Covering a Charged Helix on a UBC Domain: Trials on a Minibinder

How does a small protein hold on to a helix that is greasy and charged at once? The target is a UBC core domain-containing protein from Percomorphaceae, and the family is best known for enzymes that carry ubiquitin or its relatives. The site is one face of the target's first helix, where Leu9 and Leu12 lie among Asp5, Lys6, Gln10, Lys13, His16 and Cys17. Beside it runs a stretch with Pro27, Ser28, Glu29, Ser30 and Leu32. A binder must cover the leucines without stranding charges of either sign.

The binder has 64 residues, and its second and third helices face the target. Both the structures and the rankings here are computed: the labels reflect predicted interface scores, not measured affinities. Each trial alters the baseline, the best design so far, and a change is kept only if the design ranks better.

Target sequence: AAENDKRVLQELKMLHCNPHPFFRVFPSESDLKFWRILMQGPPDTPYKRGVFELYSQFGPDYPAKPPVVRFVTRVYHCNVNSVGRICHNIFDRNYNAHITMREILEAVYGLLIIPEPDDPLDSILAEEFLTSRETYEREAERHTEETAGKSLDDIEKVNE

Starting binder sequence: QKEREKIIKRQKKLIEELKKELGDNEDVKFLKWFLDIMSKSPEGFEKMSEQFPLLFEMIIEENR

Predicted complex (target, then binder):
């Protein structure tokens, strides 16, 4: 209750006061436990020209349990499924209550840099990544330009 | 709406008193930002105003 609310406010303050260069968080004004996130694709990746929207929903058991974080923008990635679920150990095996939202979002950002095909949500894309890297990267870049082709600065101007 | 403006004015005064004690540091700037969002959001005002005291106390504790 109050401790859940305090932790969410602590996480928001930390990100507001020390913004990450490649993502920004936007809490819902009607529900501080629901955040929209805009994440710039990392440089030197097929995602570099895209901005991806995610959401974070903090449940009543946060921080004992992790928030639900999902891509809203469709992304061509072996660790993300068609409804935006993300497979990463930070959400289960490596999660603990001390892990910050900055660390969670950096882990997601890190998946865009280095996919983890050994623990996929999309086995077809994982096989493509492992056996035909150039095809995977070419399709990811094409997909990104079709679905996410704006810069973070441009989106922040429009969404303000 | 008079009630909302009275609450906002009171909270602005609390922030200014904290600013005198701590200076215009990042925590004080965050409180100003939080209040600005709250004052511009009729739908969110009630929820966010309930959170302001918790945020204020949190900042005081972190700056001891």
């Amino acid at each position: 209750a109050a401790e859940n609310d305090k932790r969410v406010l602590q996480e928001l303050k930390m990100l507001h006061c020390n913004p990450h260069p490649f993502f920004r968080v936007f809490p819902s004004e009607s529900d501080l436990k629901f955040w929209r996130i805009l994440m710039q694709g990392p440089p030197d990746t097929p995602y570099k020209r895209g901005v991806f929207e995610l959401y974070s929903q903090f449940g009543p058991d946060y921080p004992a349990k992790p928030p639900v974080v999902r891509f809203v923008t469709r992304v061509y990635h072996c660790n993300v499924n068609s409804v935006g679920r993300i497979c990463h150990n930070i959400f289960d095996r490596n999660y603990n209550a001390h892990i910050t939202m900055r660390e969670i979002l950096e882990a997601v950002y890190g998946l865009l840099i280095i996919p983890e095909p050994d623990d996929p949500l999309d086995s077809i894309l994982a096989e493509e990544f492992l056996t035909s890297r150039e095809t995977y990267e070419r399709e990811a870049e094409r997909h990104t330009e079709e679905t996410a082709g704006k810069s973070l600065d441009d989106i922040e101007k429009v969404n303000e | 709406q008079k009630e909302r403006e009275k609450i906002i004015k009171r909270q602005k005064k609390l922030i200014e008193e904290l600013k005198k004690e701590l200076g215009d540091n990042e925590d004080v700037k965050f409180l100003k930002w939080f209040l600005d969002i709250m004052s511009k959001s009729p739908e969110g005002f009630e929820k966010m105003s309930e959170q302001f005291p918790l945020l204020f106390e949190m900042i005081i504790e972190e700056n001891r």

1. Trial 1 concerns the binder's third helix. What does the change Gln51Leu do to the starting design?
Prediction: the changed design is a better predicted binder, and becomes the baseline. Gln51 hydrogen-bonds to the target's Asp5 and also touches Leu32. Leu51 gives up the hydrogen bond but still packs against both residues. A likely reason is that a nonpolar side chain suits the neighbouring Leu32 better.

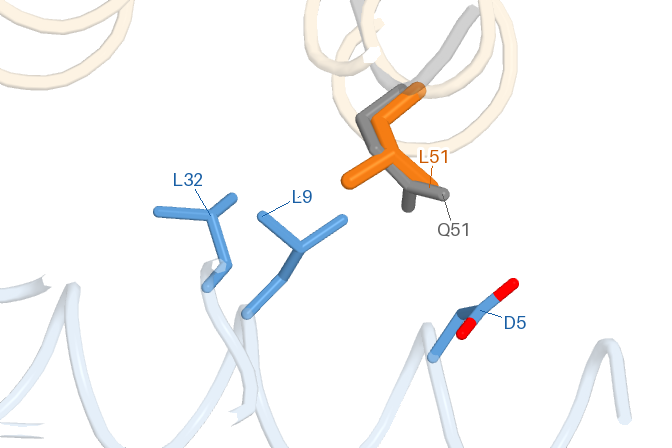
Close-up of Gln51Leu, with the old side chain gray, the new one orange, and the target's Asp5, Leu9 and Leu32 blue. Only one of the repeated predictions is pictured each time, with dashes for its possible hydrogen bonds; a bond that most other predictions lack is treated as absent in the text.

2. Trial 2 turns to the second helix. How does Ile37Phe compare with the baseline?
Prediction: this change is predicted to be beneficial, and it is carried forward. Ile37 makes only slight contact with the target's Glu29, whereas Phe37 packs against both Pro27 and Glu29. The larger aromatic side chain probably helps by covering more of this edge, proline included.

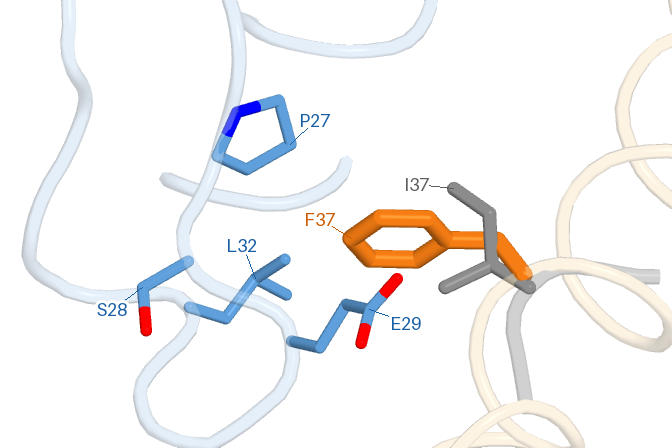
Close-up of Ile37Phe beside the target's Pro27, Ser28, Glu29 and Leu32.

3. Trial 3 moves to the loop between those helices. What follows from Ser41Glu?
Prediction: the change is predicted to be about neutral, so the baseline stays. Ser41 grazes the target's Glu29; Glu41 packs on it, but sets one negative charge near another. That repulsion may offset the added contact. Elsewhere, the binder's Met48 gains contact with Leu32 while Glu43 loses Ser30.

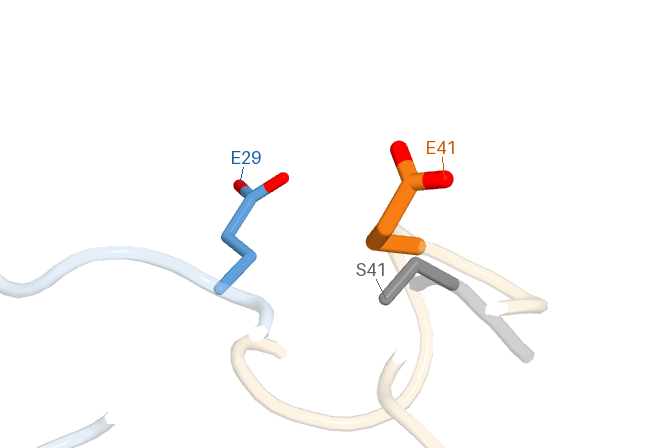
Close-up of Ser41Glu beside the target's Glu29.

4. Trial 4 is at the start of the third helix. Does Met48Asp alter the ranking?
Prediction: hardly; the design scores about level with the baseline, which is retained. Met48 has no steady target contact in this baseline, and Asp48 only brushes Ser30, Asp31 and Leu32. With so little at stake at the position itself, a small effect is unsurprising.

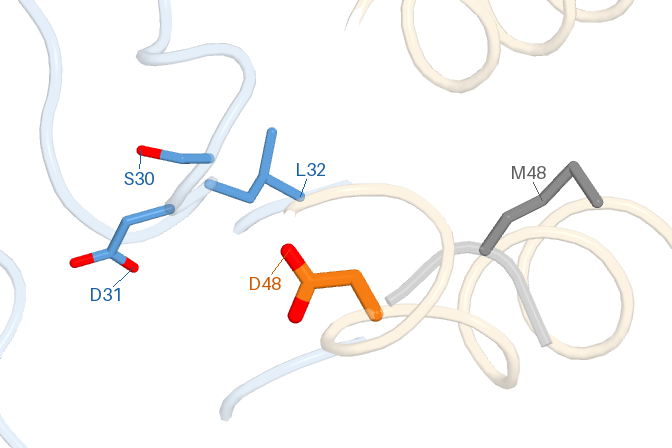
Close-up of Met48Asp, the old binder laid onto the new pose, with the target's Ser30, Asp31 and Leu32.

5. Trial 5 makes two changes together, Phe30Thr on the second helix and Met58Tyr on the third. Where does the pair rank?
Prediction: far worse than the baseline, so neither change is kept. Phe30 packs on the target's Leu12, Lys13 and His16, and Thr30 loses Leu12. Met58 covers Lys6, Leu9 and Gln10, while Tyr58 keeps only Gln10 and adds Lys13. Lost nonpolar cover is a plausible cause, but the trial cannot divide the blame.

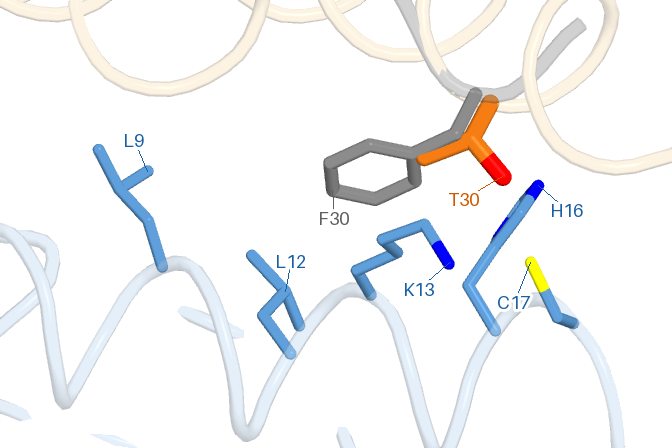
Close-up of Phe30Thr beside the target's Leu9, Leu12, Lys13, His16 and Cys17.

6. Trial 6 is near the beginning of the second helix. What does Glu26Leu do?
Prediction: the change is predicted to be roughly neutral, and the baseline holds. Glu26 scarcely reaches the target's Cys17, while Leu26 packs against it. The extra contact brings no clear predicted gain, and the contacts do not show why.

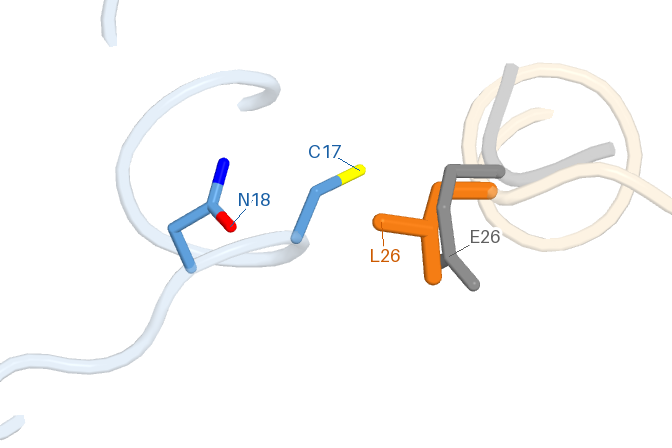
Close-up of Glu26Leu beside the target's Cys17 and Asn18.

7. Trial 7 enlarges a side chain in the middle of the third helix. What is the effect of Leu55Phe?
Prediction: it is a much poorer predicted binder than the baseline, which stays. Leu55 just touches the target's Leu9. Phe55 packs on it firmly, but the binder's Leu54 loses its own contact with Leu9. The bulkier ring may be crowding out its neighbour.

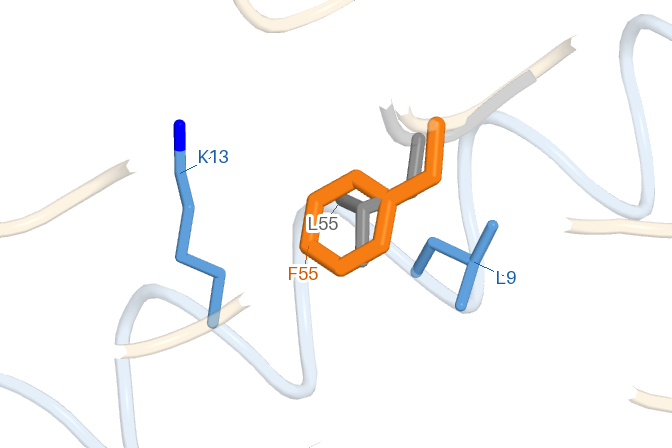
Close-up of Leu55Phe beside the target's Leu9 and Lys13.

8. Trial 8 pairs two changes on the second helix, Glu26Asp and Lys40Arg. How does the pair fare?
Prediction: the design ranks better, and both changes enter the baseline. Asp26 packs on the target's Cys17, which Glu26 hardly touches. Arg40 keeps the packing of Lys40 on Glu29 and adds a salt bridge to it. Pairing opposite charges at Glu29 is a reasonable explanation, though the two changes are never separated.

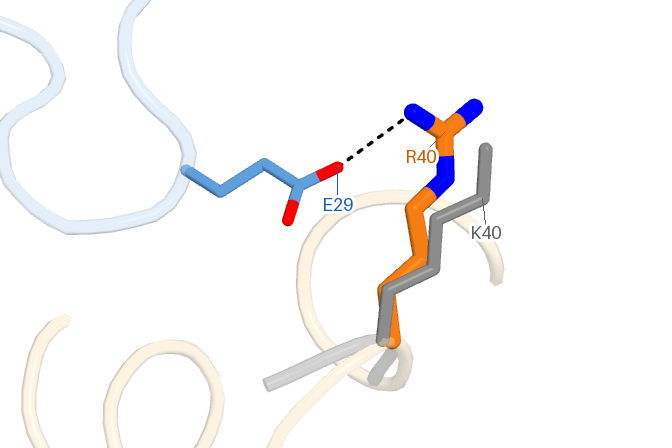
Close-up of Lys40Arg beside the target's Glu29.

9. Trial 9 is in the loop just before the second helix. Does Asn25Thr matter?
Prediction: it is predicted to make little difference, and the baseline is unchanged. Neither Asn25 nor Thr25 has a steady contact with the target. A swap between two small polar residues away from the interface would be expected to do little.

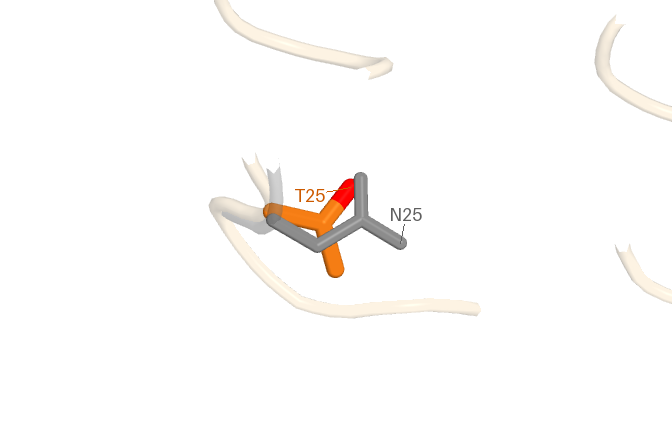
Close-up of Asn25Thr, with no target residue close enough to be drawn.

10. Trial 10 returns to position 51 on the third helix. What does Leu51Phe do to the baseline?
Prediction: the change is predicted to be deleterious, and Leu51 remains. Leu51 packs on the target's Asp5; Phe51 reaches Asp5, Leu9 and Leu32. More contacts, then, but a lower rank. The binder's Glu50 also ends up near Asp5, and this meeting of like charges may be part of the cost.

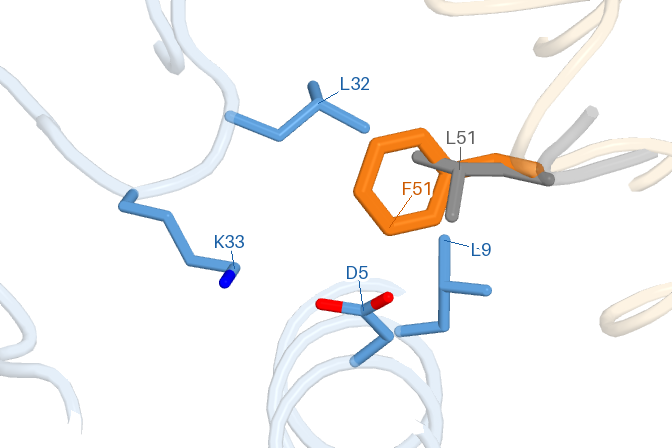
Close-up of Leu51Phe beside the target's Asp5, Leu9, Leu32 and Lys33.

11. Trial 11 exchanges one positive residue for another on the second helix. How does Lys29Arg rank?
Prediction: about the same as the baseline, which is kept. Neither Lys29 nor Arg29 makes steady contact with the target. The charge is also preserved, so a neutral result fits.

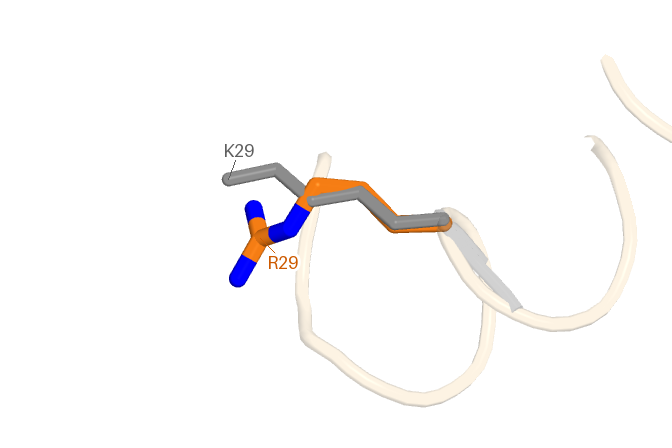
Close-up of Lys29Arg, with no target residue close enough to be drawn.

12. Trial 12 is near the end of the third helix. What happens with Glu62Tyr?
Prediction: the design is far inferior by the score, and Glu62 stays. Glu62 forms a salt bridge with the target's Lys13, while Tyr62 has no steady contact. Losing the negative charge opposite that lysine is the likeliest cause. Leu54 of the binder also loses Leu9.

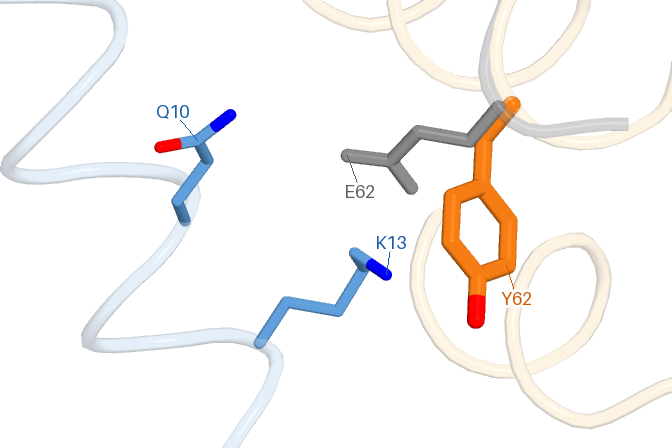
Close-up of Glu62Tyr beside the target's Gln10 and Lys13.

13. Trial 13 revisits position 55 with a side chain of similar size. Is Leu55Ile interchangeable with the baseline?
Prediction: no, it ranks far worse, and Leu55 is retained. Ile55 actually packs more closely on the target's Leu9, and the binder's Glu61 gains a salt bridge with Lys6. Against that, Arg40 loses its salt bridge with Glu29. These contacts do not fully account for so large a drop.

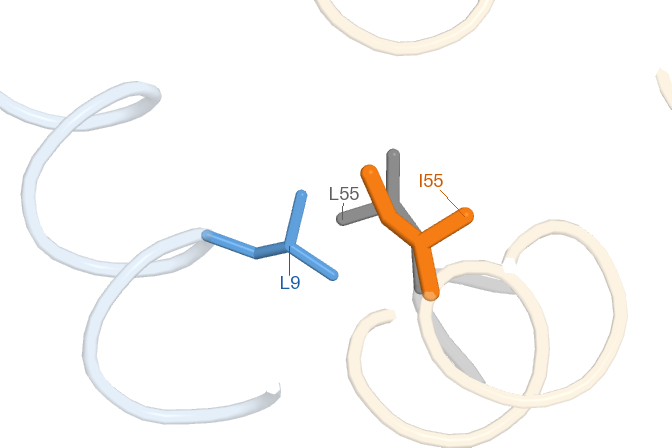
Close-up of Leu55Ile beside the target's Leu9.

14. Trial 14 puts a nonpolar residue at position 62. How does Glu62Leu compare?
Prediction: it is a poorer predicted binder, and the baseline keeps Glu62. The salt bridge to the target's Lys13 disappears, and Leu62 merely grazes that residue. As a nonpolar side chain, leucine cannot answer the lysine's charge. Arg40's salt bridge with Glu29 is lost as well.

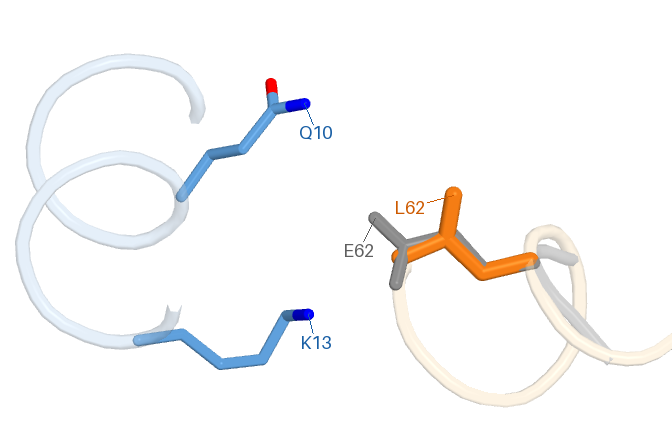
Close-up of Glu62Leu beside the target's Gln10 and Lys13.

15. Trial 15 returns to position 37 on the second helix. What does Phe37Leu do?
Prediction: the changed design is predicted to bind worse, so Phe37 remains. Phe37 packs on the target's Pro27 and Glu29; Leu37 keeps Glu29 alone. Trp33 of the binder picks up Pro27, yet the rank still falls. The smaller, non-aromatic side chain probably covers this edge less well.

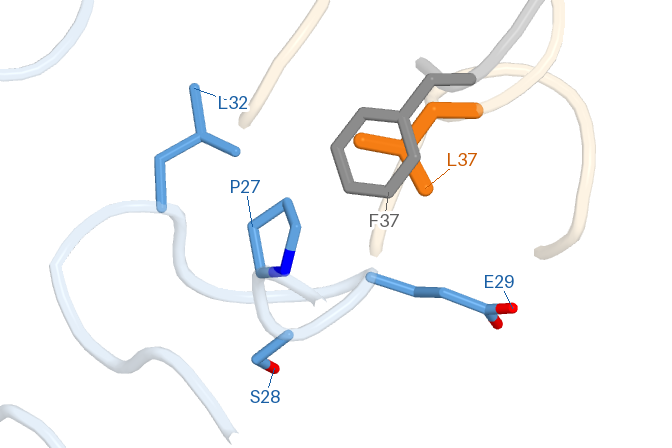
Close-up of Phe37Leu beside the target's Pro27, Ser28, Glu29 and Leu32.

16. Trial 16 combines Trp33Phe on the second helix with Met48Asp on the third. Where does this pair land?
Prediction: it is far inferior to the baseline, and neither change is kept. Trp33 packs on the target's Leu12 and His16, but Phe33 holds only His16. Met48 packs on Glu29, while Asp48 just brushes Glu29 and Leu32. Reduced aromatic cover over Leu12 may contribute, though the pair leaves each share unknown.

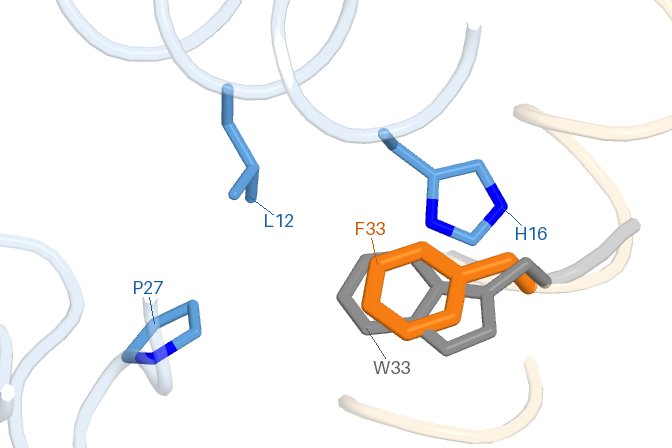
Close-up of Trp33Phe beside the target's Leu12, His16 and Pro27.

17. Trial 17 makes two polar changes on the third helix, Leu55Arg and Met58Gln. What is the result?
Prediction: the pair is predicted to be strongly deleterious, and the baseline stands. Arg55 gains a hydrogen bond to the target's Gln10 but brings its positive charge near Lys13. Gln58 barely meets Lys6, where Met58 packs on Lys6, Leu9 and Gln10. Lost nonpolar contact and like charges may both count; the trial does not separate them.

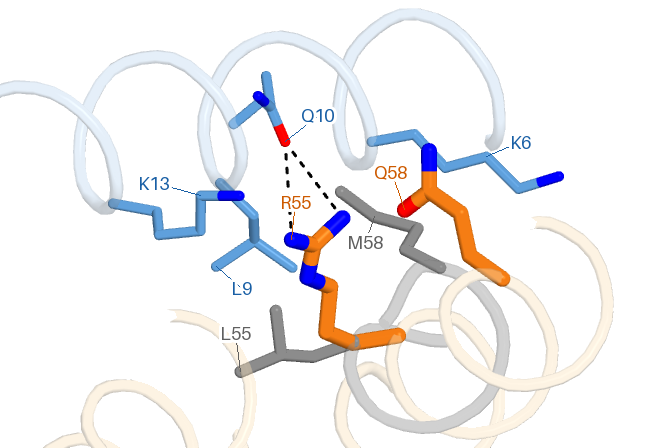
Close-up of Leu55Arg and Met58Gln beside the target's Lys6, Leu9, Gln10 and Lys13.

18. Trial 18 tests a large aromatic side chain at position 58. How does Met58Trp rank?
Prediction: far worse than the baseline, which keeps Met58. Trp58 still packs on the target's Lys6 and Leu9, but not on Gln10. Meanwhile the binder's Leu54 loses Asp5, Lys6 and Leu9. The tryptophan's size probably disturbs the packing around it.

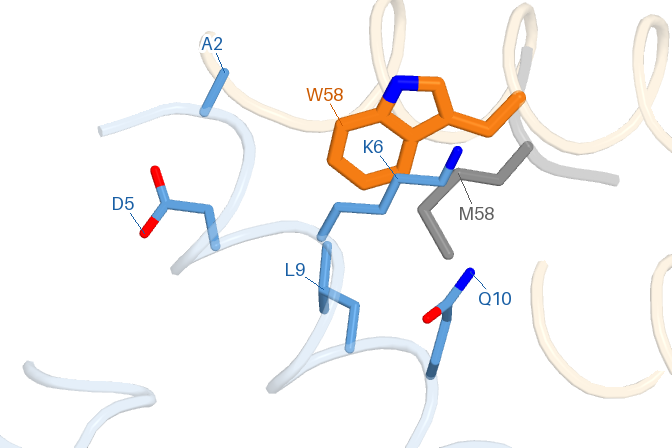
Close-up of Met58Trp beside the target's Ala2, Asp5, Lys6, Leu9 and Gln10.

19. Trial 19 joins Lys29Arg and Trp33Phe, both on the second helix. What does this pair do?
Prediction: it ranks worse, and the baseline is unchanged. Position 29 again has no steady target contact before or after. Phe33 keeps His16 but loses Leu12, and Arg40 loses its salt bridge with Glu29. Since Lys29Arg alone is about neutral, suspicion falls on the smaller ring at 33, without proof.

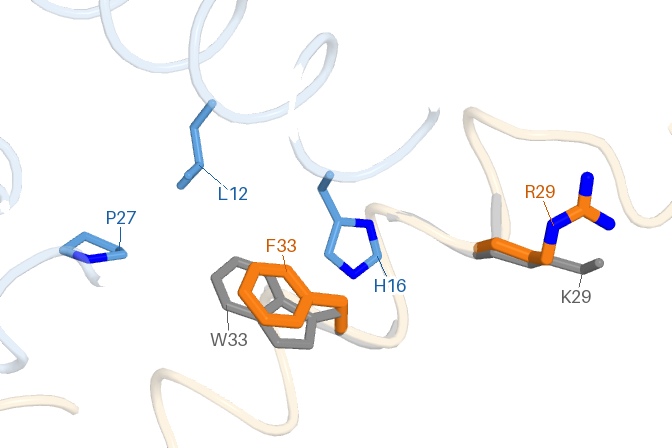
Close-up of Trp33Phe and Lys29Arg beside the target's Leu12, His16 and Pro27.

The best design overall is therefore the one from trial 8, carrying Gln51Leu, Ile37Phe, Glu26Asp and Lys40Arg. It ranks far better than the start, and its predicted interface is confident.

Final binder sequence: QKEREKIIKRQKKLIEELKKELGDNDDVKFLKWFLDFMSRSPEGFEKMSELFPLLFEMIIEENR

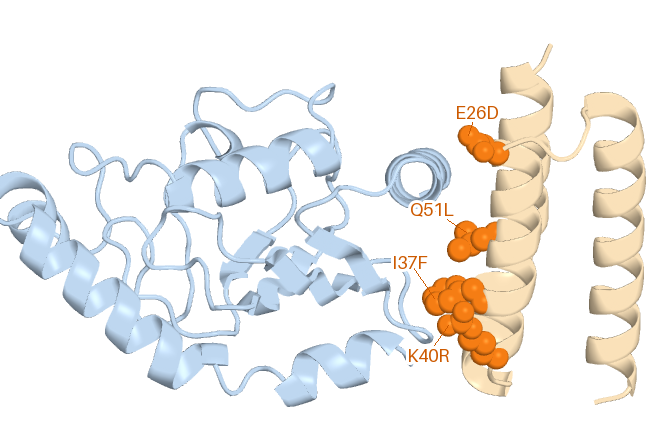
The whole final complex, with the target pale blue, the binder pale orange, and the side chains that differ from the start shown as orange spheres.

What does this target want from a binder? The predictions favor a nonpolar core with charges matched around it. At position 51, leucine outranks both glutamine and phenylalanine. At 37, phenylalanine outranks isoleucine and leucine, in keeping with its reach to Pro27. Leucine at 55 looks hard to replace: phenylalanine and isoleucine each rank far worse, though contacts alone do not explain why. Methionine is favored at 58, where tryptophan fails alone and tyrosine and glutamine fail only within pairs.

Around that core, an acid at 62 suits Lys13, and both uncharged replacements rank lower. Arginine at 40 can pair with Glu29, but its benefit is tested only alongside Glu26Asp. Tryptophan at 33 and phenylalanine at 30 appear worth keeping over Leu12 and His16, with the caution that both were changed only in pairs. Positions 25 and 29, away from the interface, tolerate the single changes tried, as do 41 and 48 at its edge. The things to avoid are oversized side chains at 51, 55 and 58, the loss of the acid at 62, and the assumption that more contacts mean a better predicted binder.